# Designing a minibinder for an oyster JmjC protein

The target is jmjC domain-containing protein 8-like from Saccostrea cucullata, possibly a single domain of it.

Target sequence: MTLHYKFQDGVDDSIFFLGASSSGVSFHKHADAWNRVIYGQKRWFLFPSTHTPPGGVYPGFTQMEWYDRIYPSLSGEDLPMECVQEAGEILYLPEGTYHGTINLGDTVAIGIQKKEASIETEKLFYK

The site centres on a largely hydrophobic strand, Asp12 to Gly19, and its surroundings. The 63-residue binder pairs its second strand with this one and rests two helices alongside.

Starting binder: SRKEIVLAAIEKFVEELIPEPRSLEEIAEAVLEFLEKFENDGIVRIKIRKNGDQIEITIRVID

The two are predicted to dock like this:
């Protein structure tokens, strides 16, 4: 399968997320997004936009590694907000919220992530 | 909207897959096969990537 397309400024993308148990995405932030788990469960770790996650953003290690190595040493104001998203539930992420995820079992989710306006500095593909 | 209709169809398709045991690879293949019709008709554009250690299928609805 060959996939090529162009992102337009301000156009939302829909994304299917598929991951095995313990998979996920490391801490990062972006524009407004929502996420619905269709199958499985997704654990979320959240920090407000004013509090950079301990261990850093896109730190080059997995969220599970963060959970194993950094999370146990956190206390007080460095503790994340947490939830476990069940199948059928929708989570809304306001712009700028730092977040990382860990899937509990095989997990399938769908979300919309608003794309910020940009100068076209990324690769452009036409089909 | 066209976007809402397409997303609802895709979500319904995936929900109908889940009652049967399937691997994540089988689910991904089924979703891509379903979306191929929309892509061939110019209704969506599709991008696949690995982000961290999970699979992302990005779908852009063409208005």
């Amino acid at each position: 399968m060959t996939l090529h397309y162009k992102f337009q400024d301000g156009v939302d993308d829909s994304i299917f997320f598929l991951g095995a148990s313990s998979s996920g995405v490391s801490f990062h932030k972006h524009a407004d997004a929502w996420n619905r788990v269709i199958y499985g469960q997704k654990r979320w770790f959240l920090f407000p936009s004013t509090h950079t996650p301990p261990g850093g953003v896109y730190p080059g290690f997995t969220q599970m590694e963060w959970y194993d190595r950094i999370y146990p040493s956190l206390s007080g104001e460095d503790l994340p907000m947490e939830c476990v998203q069940e199948a059928g539930e929708i989570l809304y992420l306001p712009e700028g919220t730092y977040h990382g995820t860990i899937n509990l079992g095989d997990t399938v989710a769908i979300g919309i992530q608003k794309k910020e306006a940009s100068i076209e500095t990324e690769k452009l593909f036409y089909k | 909207s066209r976007k809402e209709i397409v997303l609802a169809a895709i979500e319904k398709f995936v929900e109908e897959l889940i009652p049967e045991p399937r691997s994540l690879e089988e689910i991904a293949e089924a979703v891509l096969e379903f979306l191929e019709k929309f892509e061939n008709d110019g209704i969506v554009r599709i991008k696949i990537r690995k982000n961290g250690d999970q699979i992302e299928i990005t779908i852009r609805v063409i208005d």

All structures and binding outcomes here are computed predictions, not measurements. Each mutant is made from, and compared with, the best design so far. Edited residues are the binder's, and the partners they contact are the target's.

## Mutant 1

Problem: In strand 2, Glu56 touches Ile15 and Phe17, while Arg60 touches Val11 and salt-bridges Asp13 near Lys115. Do Glu56 to Asp and Arg60 to Leu weaken predicted binding?

Solution: No, it looks unaffected, and neither edit is kept. Asp56 retains Phe17, and Leu60 grazes Asp13. Relieving repulsion from Lys115 may offset the lost salt bridge.

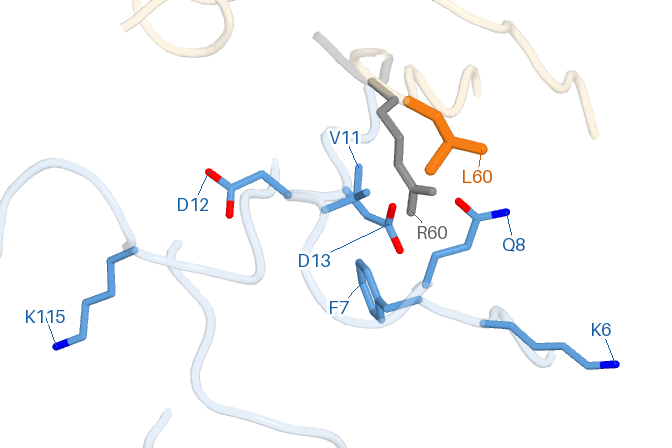
Arg60 (gray) to Leu (orange), with target Val11, Asp13 and Lys115 (blue). Dashes in these pictures mark polar contacts in a single prediction; only those that persist from model to model count as bonds in the text.

## Mutant 2

Problem: Val31 in helix 2 rests on Phe16, and Arg60 pairs with Asp13. What would you anticipate from Val31 to Asp with Arg60 to Trp?

Solution: A large predicted decline, with no reliable placement of the binder. Burying a charge against Phe16 is a plausible cause, though tryptophan may contribute.

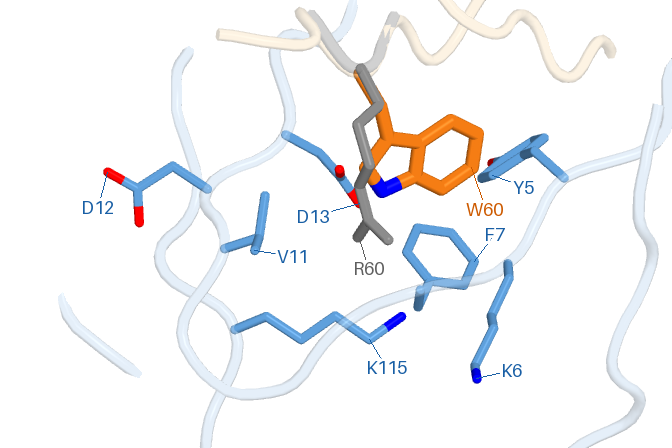
Arg60 to Trp, overlaid on the earlier pose, with target Asp13 and Lys115.

## Mutant 3

Problem: Lys3 in helix 1 grazes Asp12, and Val61 in strand 2 lacks a steady partner. Is Lys3 to Pro with Val61 to Tyr better, worse or the same?

Solution: Far better in the model, and both edits carry forward. The binder shifts, Pro3 meets Val11, and Tyr61 lies against Val11, Asp12 and Ser14, hydrogen-bonding to the serine. Binder Arg45 also reaches target Phe125. Tyrosine probably extends the interface, though neither edit is tested alone.

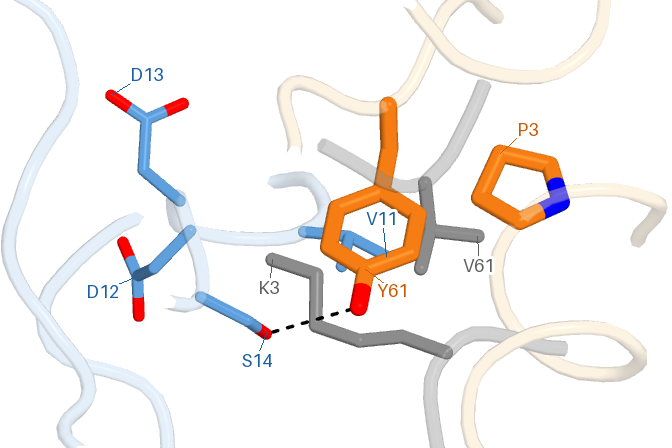
Val61 to Tyr and Lys3 to Pro, with target Val11, Asp12 and Ser14.

## Mutant 4

Problem: In strand 2, Thr58 touches Ile15 and Phe125, while Ile59 pairs backbones with Ser14 and touches Phe16. Do Thr58 to Gln and Ile59 to Lys make a weaker binder?

Solution: Yes, predicted binding is far weaker, and no dependable pose emerges. Lysine beside hydrophobic Phe16 may disrupt the strand pairing.

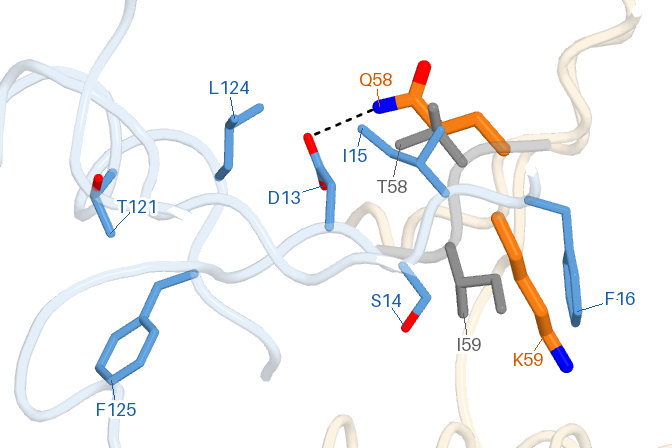
Thr58 to Gln and Ile59 to Lys, with target Ser14, Phe16 and Phe125.

## Mutant 5

Problem: Lys47 in strand 1 lies against Leu124 and Phe125, and Glu56 against Ile15 and Phe17. Do Lys47 to Glu and Glu56 to Ile weaken predicted binding?

Solution: Yes. Ile56 keeps Phe17, but Glu47 has no steady partner, and binder Arg45 and Arg49 also release the target helix. Lysine's long chain may help seat strand 1 there.

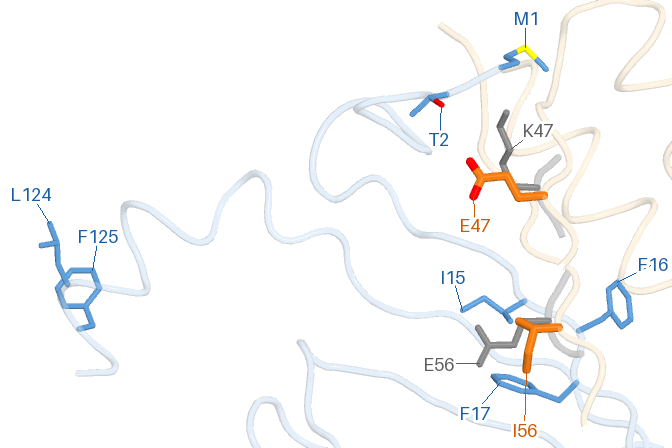
Glu56 to Ile and Lys47 to Glu, with target Phe17, Leu124 and Phe125.

## Mutant 6

Problem: Loop residue Arg22 brushes Tyr39, and Glu56 touches Ile15 and Phe17. What would you expect from Arg22 to Ala with Glu56 to Lys?

Solution: A large computed decline. The binder shifts, and Ala22 lacks a partner. Lys56 keeps both neighbours, so its contacts explain little, although the charge reversal may matter.

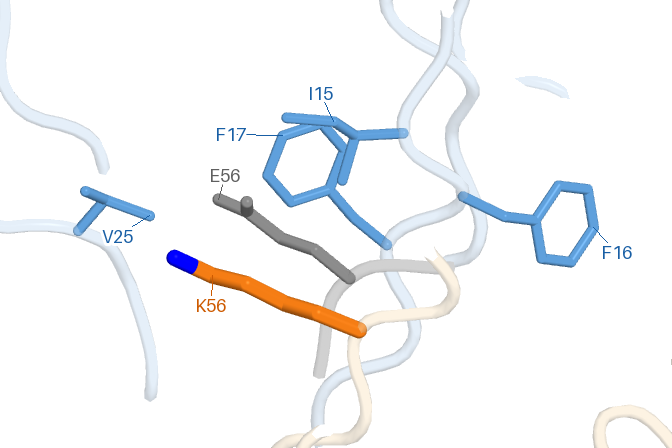
Glu56 to Lys, with target Ile15 and Phe17.

## Mutant 7

Problem: In helix 1, Ile10 grazes Leu3, Phe16 and Ile110, while Glu11 touches Thr2 and Leu3 and hydrogen-bonds to His4. Is Ile10 to Leu with Glu11 to Ile better, worse or the same?

Solution: Better, by prediction, and both edits are kept. Leu10 settles on Phe16 and Ile11 on Ile110, while binder Leu7 gains Phe7, Ile110 and Ile112. The more hydrophobic helix face probably fits this nonpolar patch better.

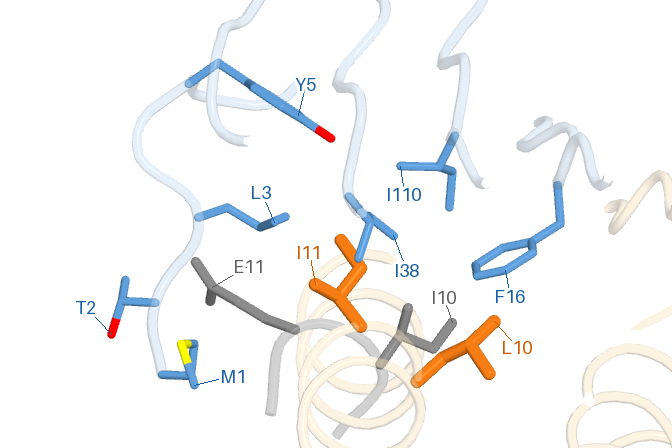
Glu11 to Ile and Ile10 to Leu, with target Leu3, Phe16 and Ile110.

## Mutant 8

Problem: Glu56 touches Phe17. Arg60 now salt-bridges Asp13 and Glu122 and lies against Lys115 and Phe125. Do Glu56 to Ile and Arg60 to His make a weaker binder?

Solution: Yes, weaker in the model. Ile56 retains Phe17, but His60 only hydrogen-bonds to Asp13, and binder Arg45 and Lys47 lose their packing against the target helix. Histidine seems too short and weakly charged to bridge both acids.

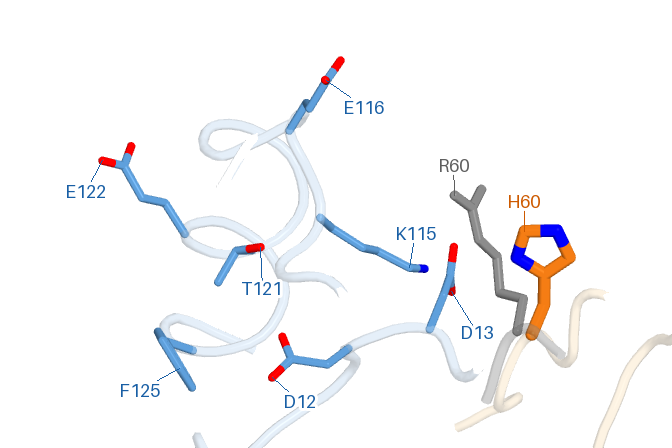
Arg60 to His, with target Asp13, Glu122 and Phe125.

## Mutant 9

Problem: Phe34 in helix 2 has no steady target partner, while Arg60 bridges Asp13 and Glu122. Do Phe34 to Ala and Arg60 to His weaken predicted binding?

Solution: Yes, greatly. His60 again holds only Asp13, and Ala34 stays off the target. Removing the ring may also loosen the binder's own core.

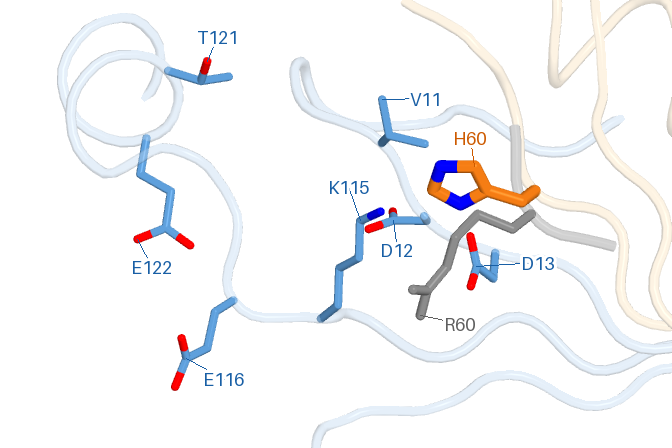
Arg60 to His, with target Asp13, Lys115 and Glu122.

## Mutant 10

Problem: Leu24 in helix 2 touches Leu18, Gly19, Ala20 and Asp106. Ile55 in strand 2 packs and pairs backbones with Leu18. What would you anticipate from Leu24 to Asn with Ile55 to Phe?

Solution: Essentially no predicted change, so neither is kept. Phe55 retains only the backbone bond. Asn24 touches Leu18 and hydrogen-bonds to Asp106, perhaps compensating for lost packing.

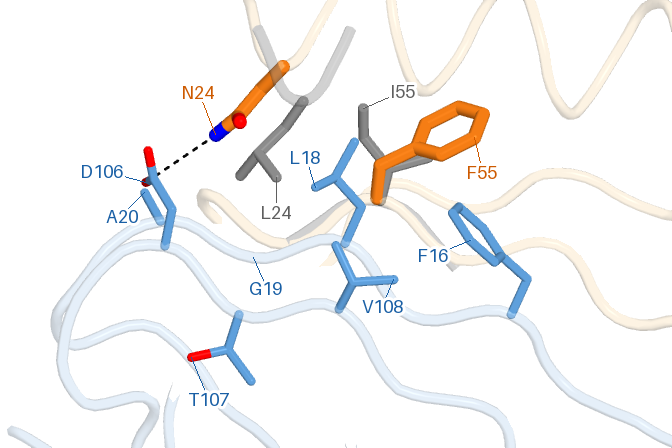
Leu24 to Asn and Ile55 to Phe, with target Leu18 and Asp106.

## Mutant 11

Problem: In helix 1, Leu7 nestles among Leu3, Phe7, Ile110 and Ile112, and Ile18 touches Tyr39. Is Leu7 to Lys with Ile18 to Val better, worse or the same?

Solution: Far worse, as modelled. Val18 keeps Tyr39, but Lys7 merely skims Asp12, Ser14 and Ile112. The hydrophobic patch probably cannot accommodate a charge.

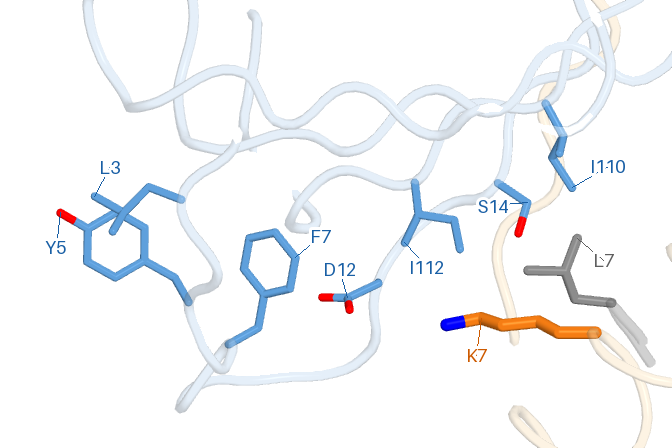
Leu7 to Lys, with target Leu3, Phe7, Ile110 and Ile112.

## Mutant 12

Problem: Glu15 in helix 1 salt-bridges Arg36, and Arg60 bridges Asp13 and Glu122. Do Glu15 to Phe and Arg60 to Trp make a weaker binder?

Solution: Yes, predicted binding weakens. Phe15 finds no steady partner, and Trp60 simply leans on Asp13. Aromatic bulk apparently cannot replace these charge pairs.

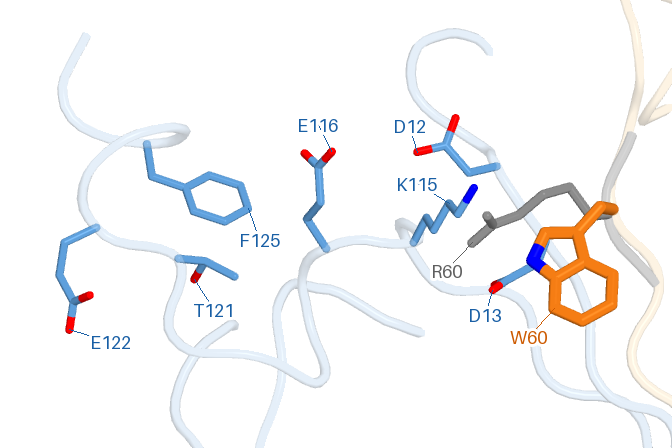
Arg60 to Trp, with target Asp13, Glu122 and Phe125.

## Mutant 13

Problem: Ile11 touches Ile110, and Arg60 holds Asp13 and Glu122. Do Ile11 to Glu and Arg60 to Met weaken predicted binding?

Solution: Yes. Glu11 salt-bridges Arg36, while Met60 only touches Asp13. The new charge pair seems not to repay the lost bridges and hydrophobic packing.

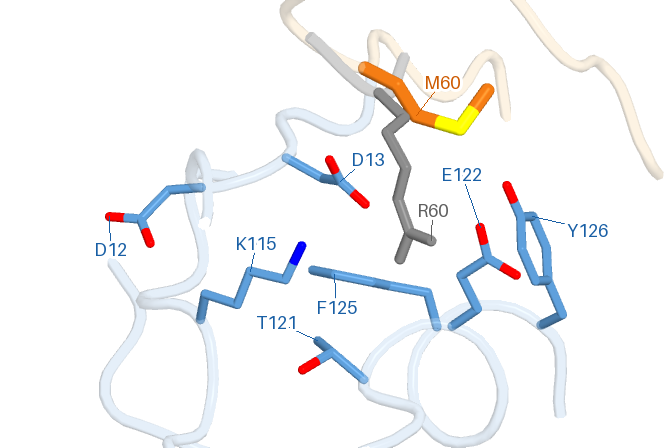
Arg60 to Met, with target Asp13 and Glu122.

## Mutant 14

Problem: At opposite ends of helix 1, Glu4 touches Phe7 and Ile18 touches Tyr39. What would you expect from Glu4 to Gln with Ile18 to Lys?

Solution: A computed decline. Both contacts survive, and Lys18 adds a hydrogen bond to Ile38's backbone, so local contacts do not explain it. Elsewhere, binder Asn51 and Asp53 lose hydrogen bonds, which may contribute.

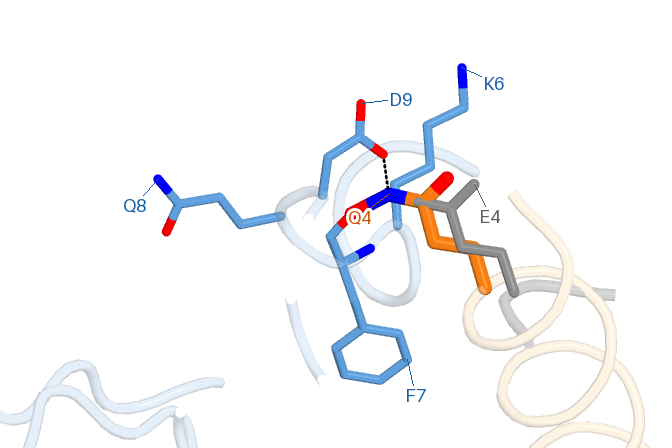
Glu4 to Gln, with target Lys6 and Phe7.

## Mutant 15

Problem: Glu15 pairs with Arg36. Gln54 in strand 2 touches Phe17 and Gly19 and hydrogen-bonds to Asn103. Is Glu15 to Tyr with Gln54 to Glu better, worse or the same?

Solution: Worse, by prediction. Tyr15 meets Ile38, and Glu54 keeps Asn103 while salt-bridging Lys42. Losing the Arg36 bridge and packing against the target helix may outweigh these gains.

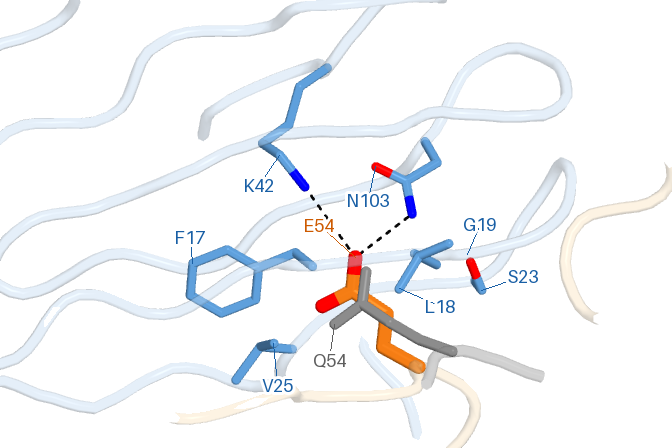
Gln54 to Glu, with target Phe17, Lys42 and Asn103.

## Mutant 16

Problem: Lys47 rests on Leu124 and Phe125, and Gln54 hydrogen-bonds to Asn103. Do Lys47 to Glu and Gln54 to Met make a weaker binder?

Solution: Yes, weaker as modelled. The pose shifts and Glu47 again disengages. Met54 touches Phe17 through Gly19, Ser23 and Gly24, but this packing apparently cannot make up for losing Asn103 and the helix contacts.

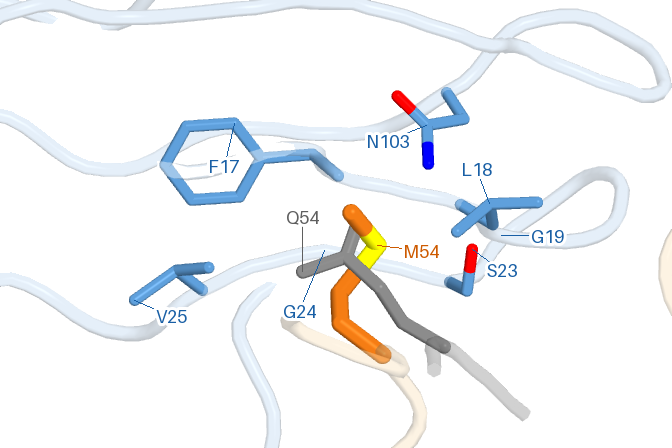
Gln54 to Met, with target Phe17, Gly24 and Asn103.

## Mutant 17

Problem: Glu15 salt-bridges Arg36, while Ile57 in strand 2 pairs backbones with Phe16 and touches Leu18. Do Glu15 to Asp and Ile57 to Phe weaken predicted binding?

Solution: Yes. Phe57 keeps those contacts and packs against Phe16, which binder Leu10 loses. Asp15 only brushes Ile38 and is probably too short to reach Arg36.

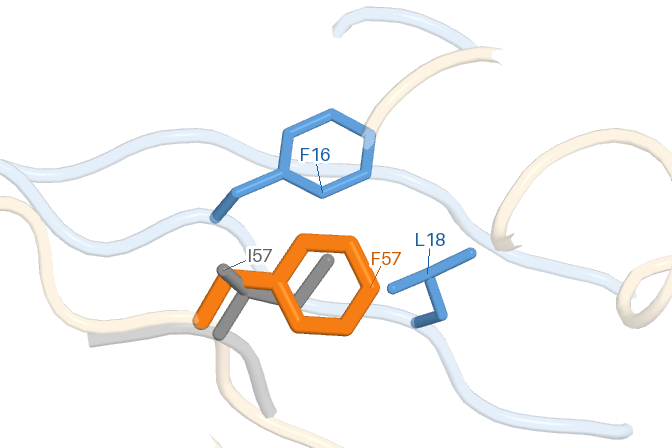
Ile57 to Phe, with target Phe16 and Leu18.

## What the target wants

The best design overall is mutant 7, predicted to bind far better than the start. It carries Lys3 to Pro, Ile10 to Leu, Glu11 to Ile and Val61 to Tyr.

Final binder: SRPEIVLAALIKFVEELIPEPRSLEEIAEAVLEFLEKFENDGIVRIKIRKNGDQIEITIRYID

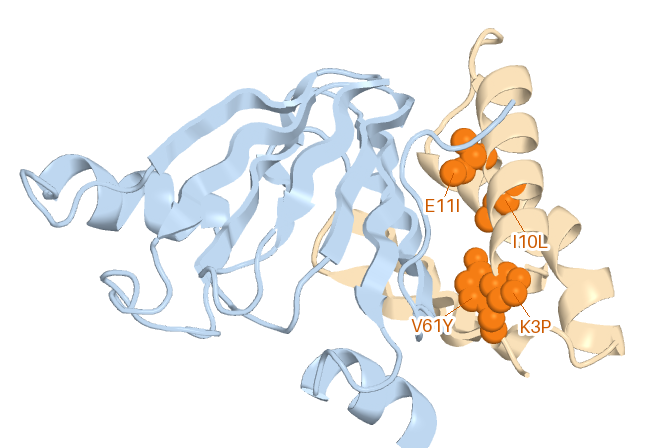
The final complex, with the target pale blue, the binder pale orange and changed side chains as orange spheres.

Because the edits come in pairs, preferences at single positions are inferences. The predictions favor a binder strand that pairs with the target through positions 55, 57, 59 and 61, with Tyr61 hydrogen-bonding to target Ser14. Alongside, they favor aliphatic side chains at binder positions 7, 10, 11 and 31, covering the patch around target Phe16 and Ile110.

Around this core, they favor long charged side chains: binder Glu15 for target Arg36, Lys47 against target Leu124 and Phe125, and Arg60 once it can reach both target Asp13 and Glu122. An acid at binder position 56 also appears preferable, while position 24 tolerates asparagine.

They disfavor charges at binder positions 7, 18, 31 and 59, charge reversals at 47 and 56, trading the final design's salt bridges for bulk, and possibly shrinking binder Phe34.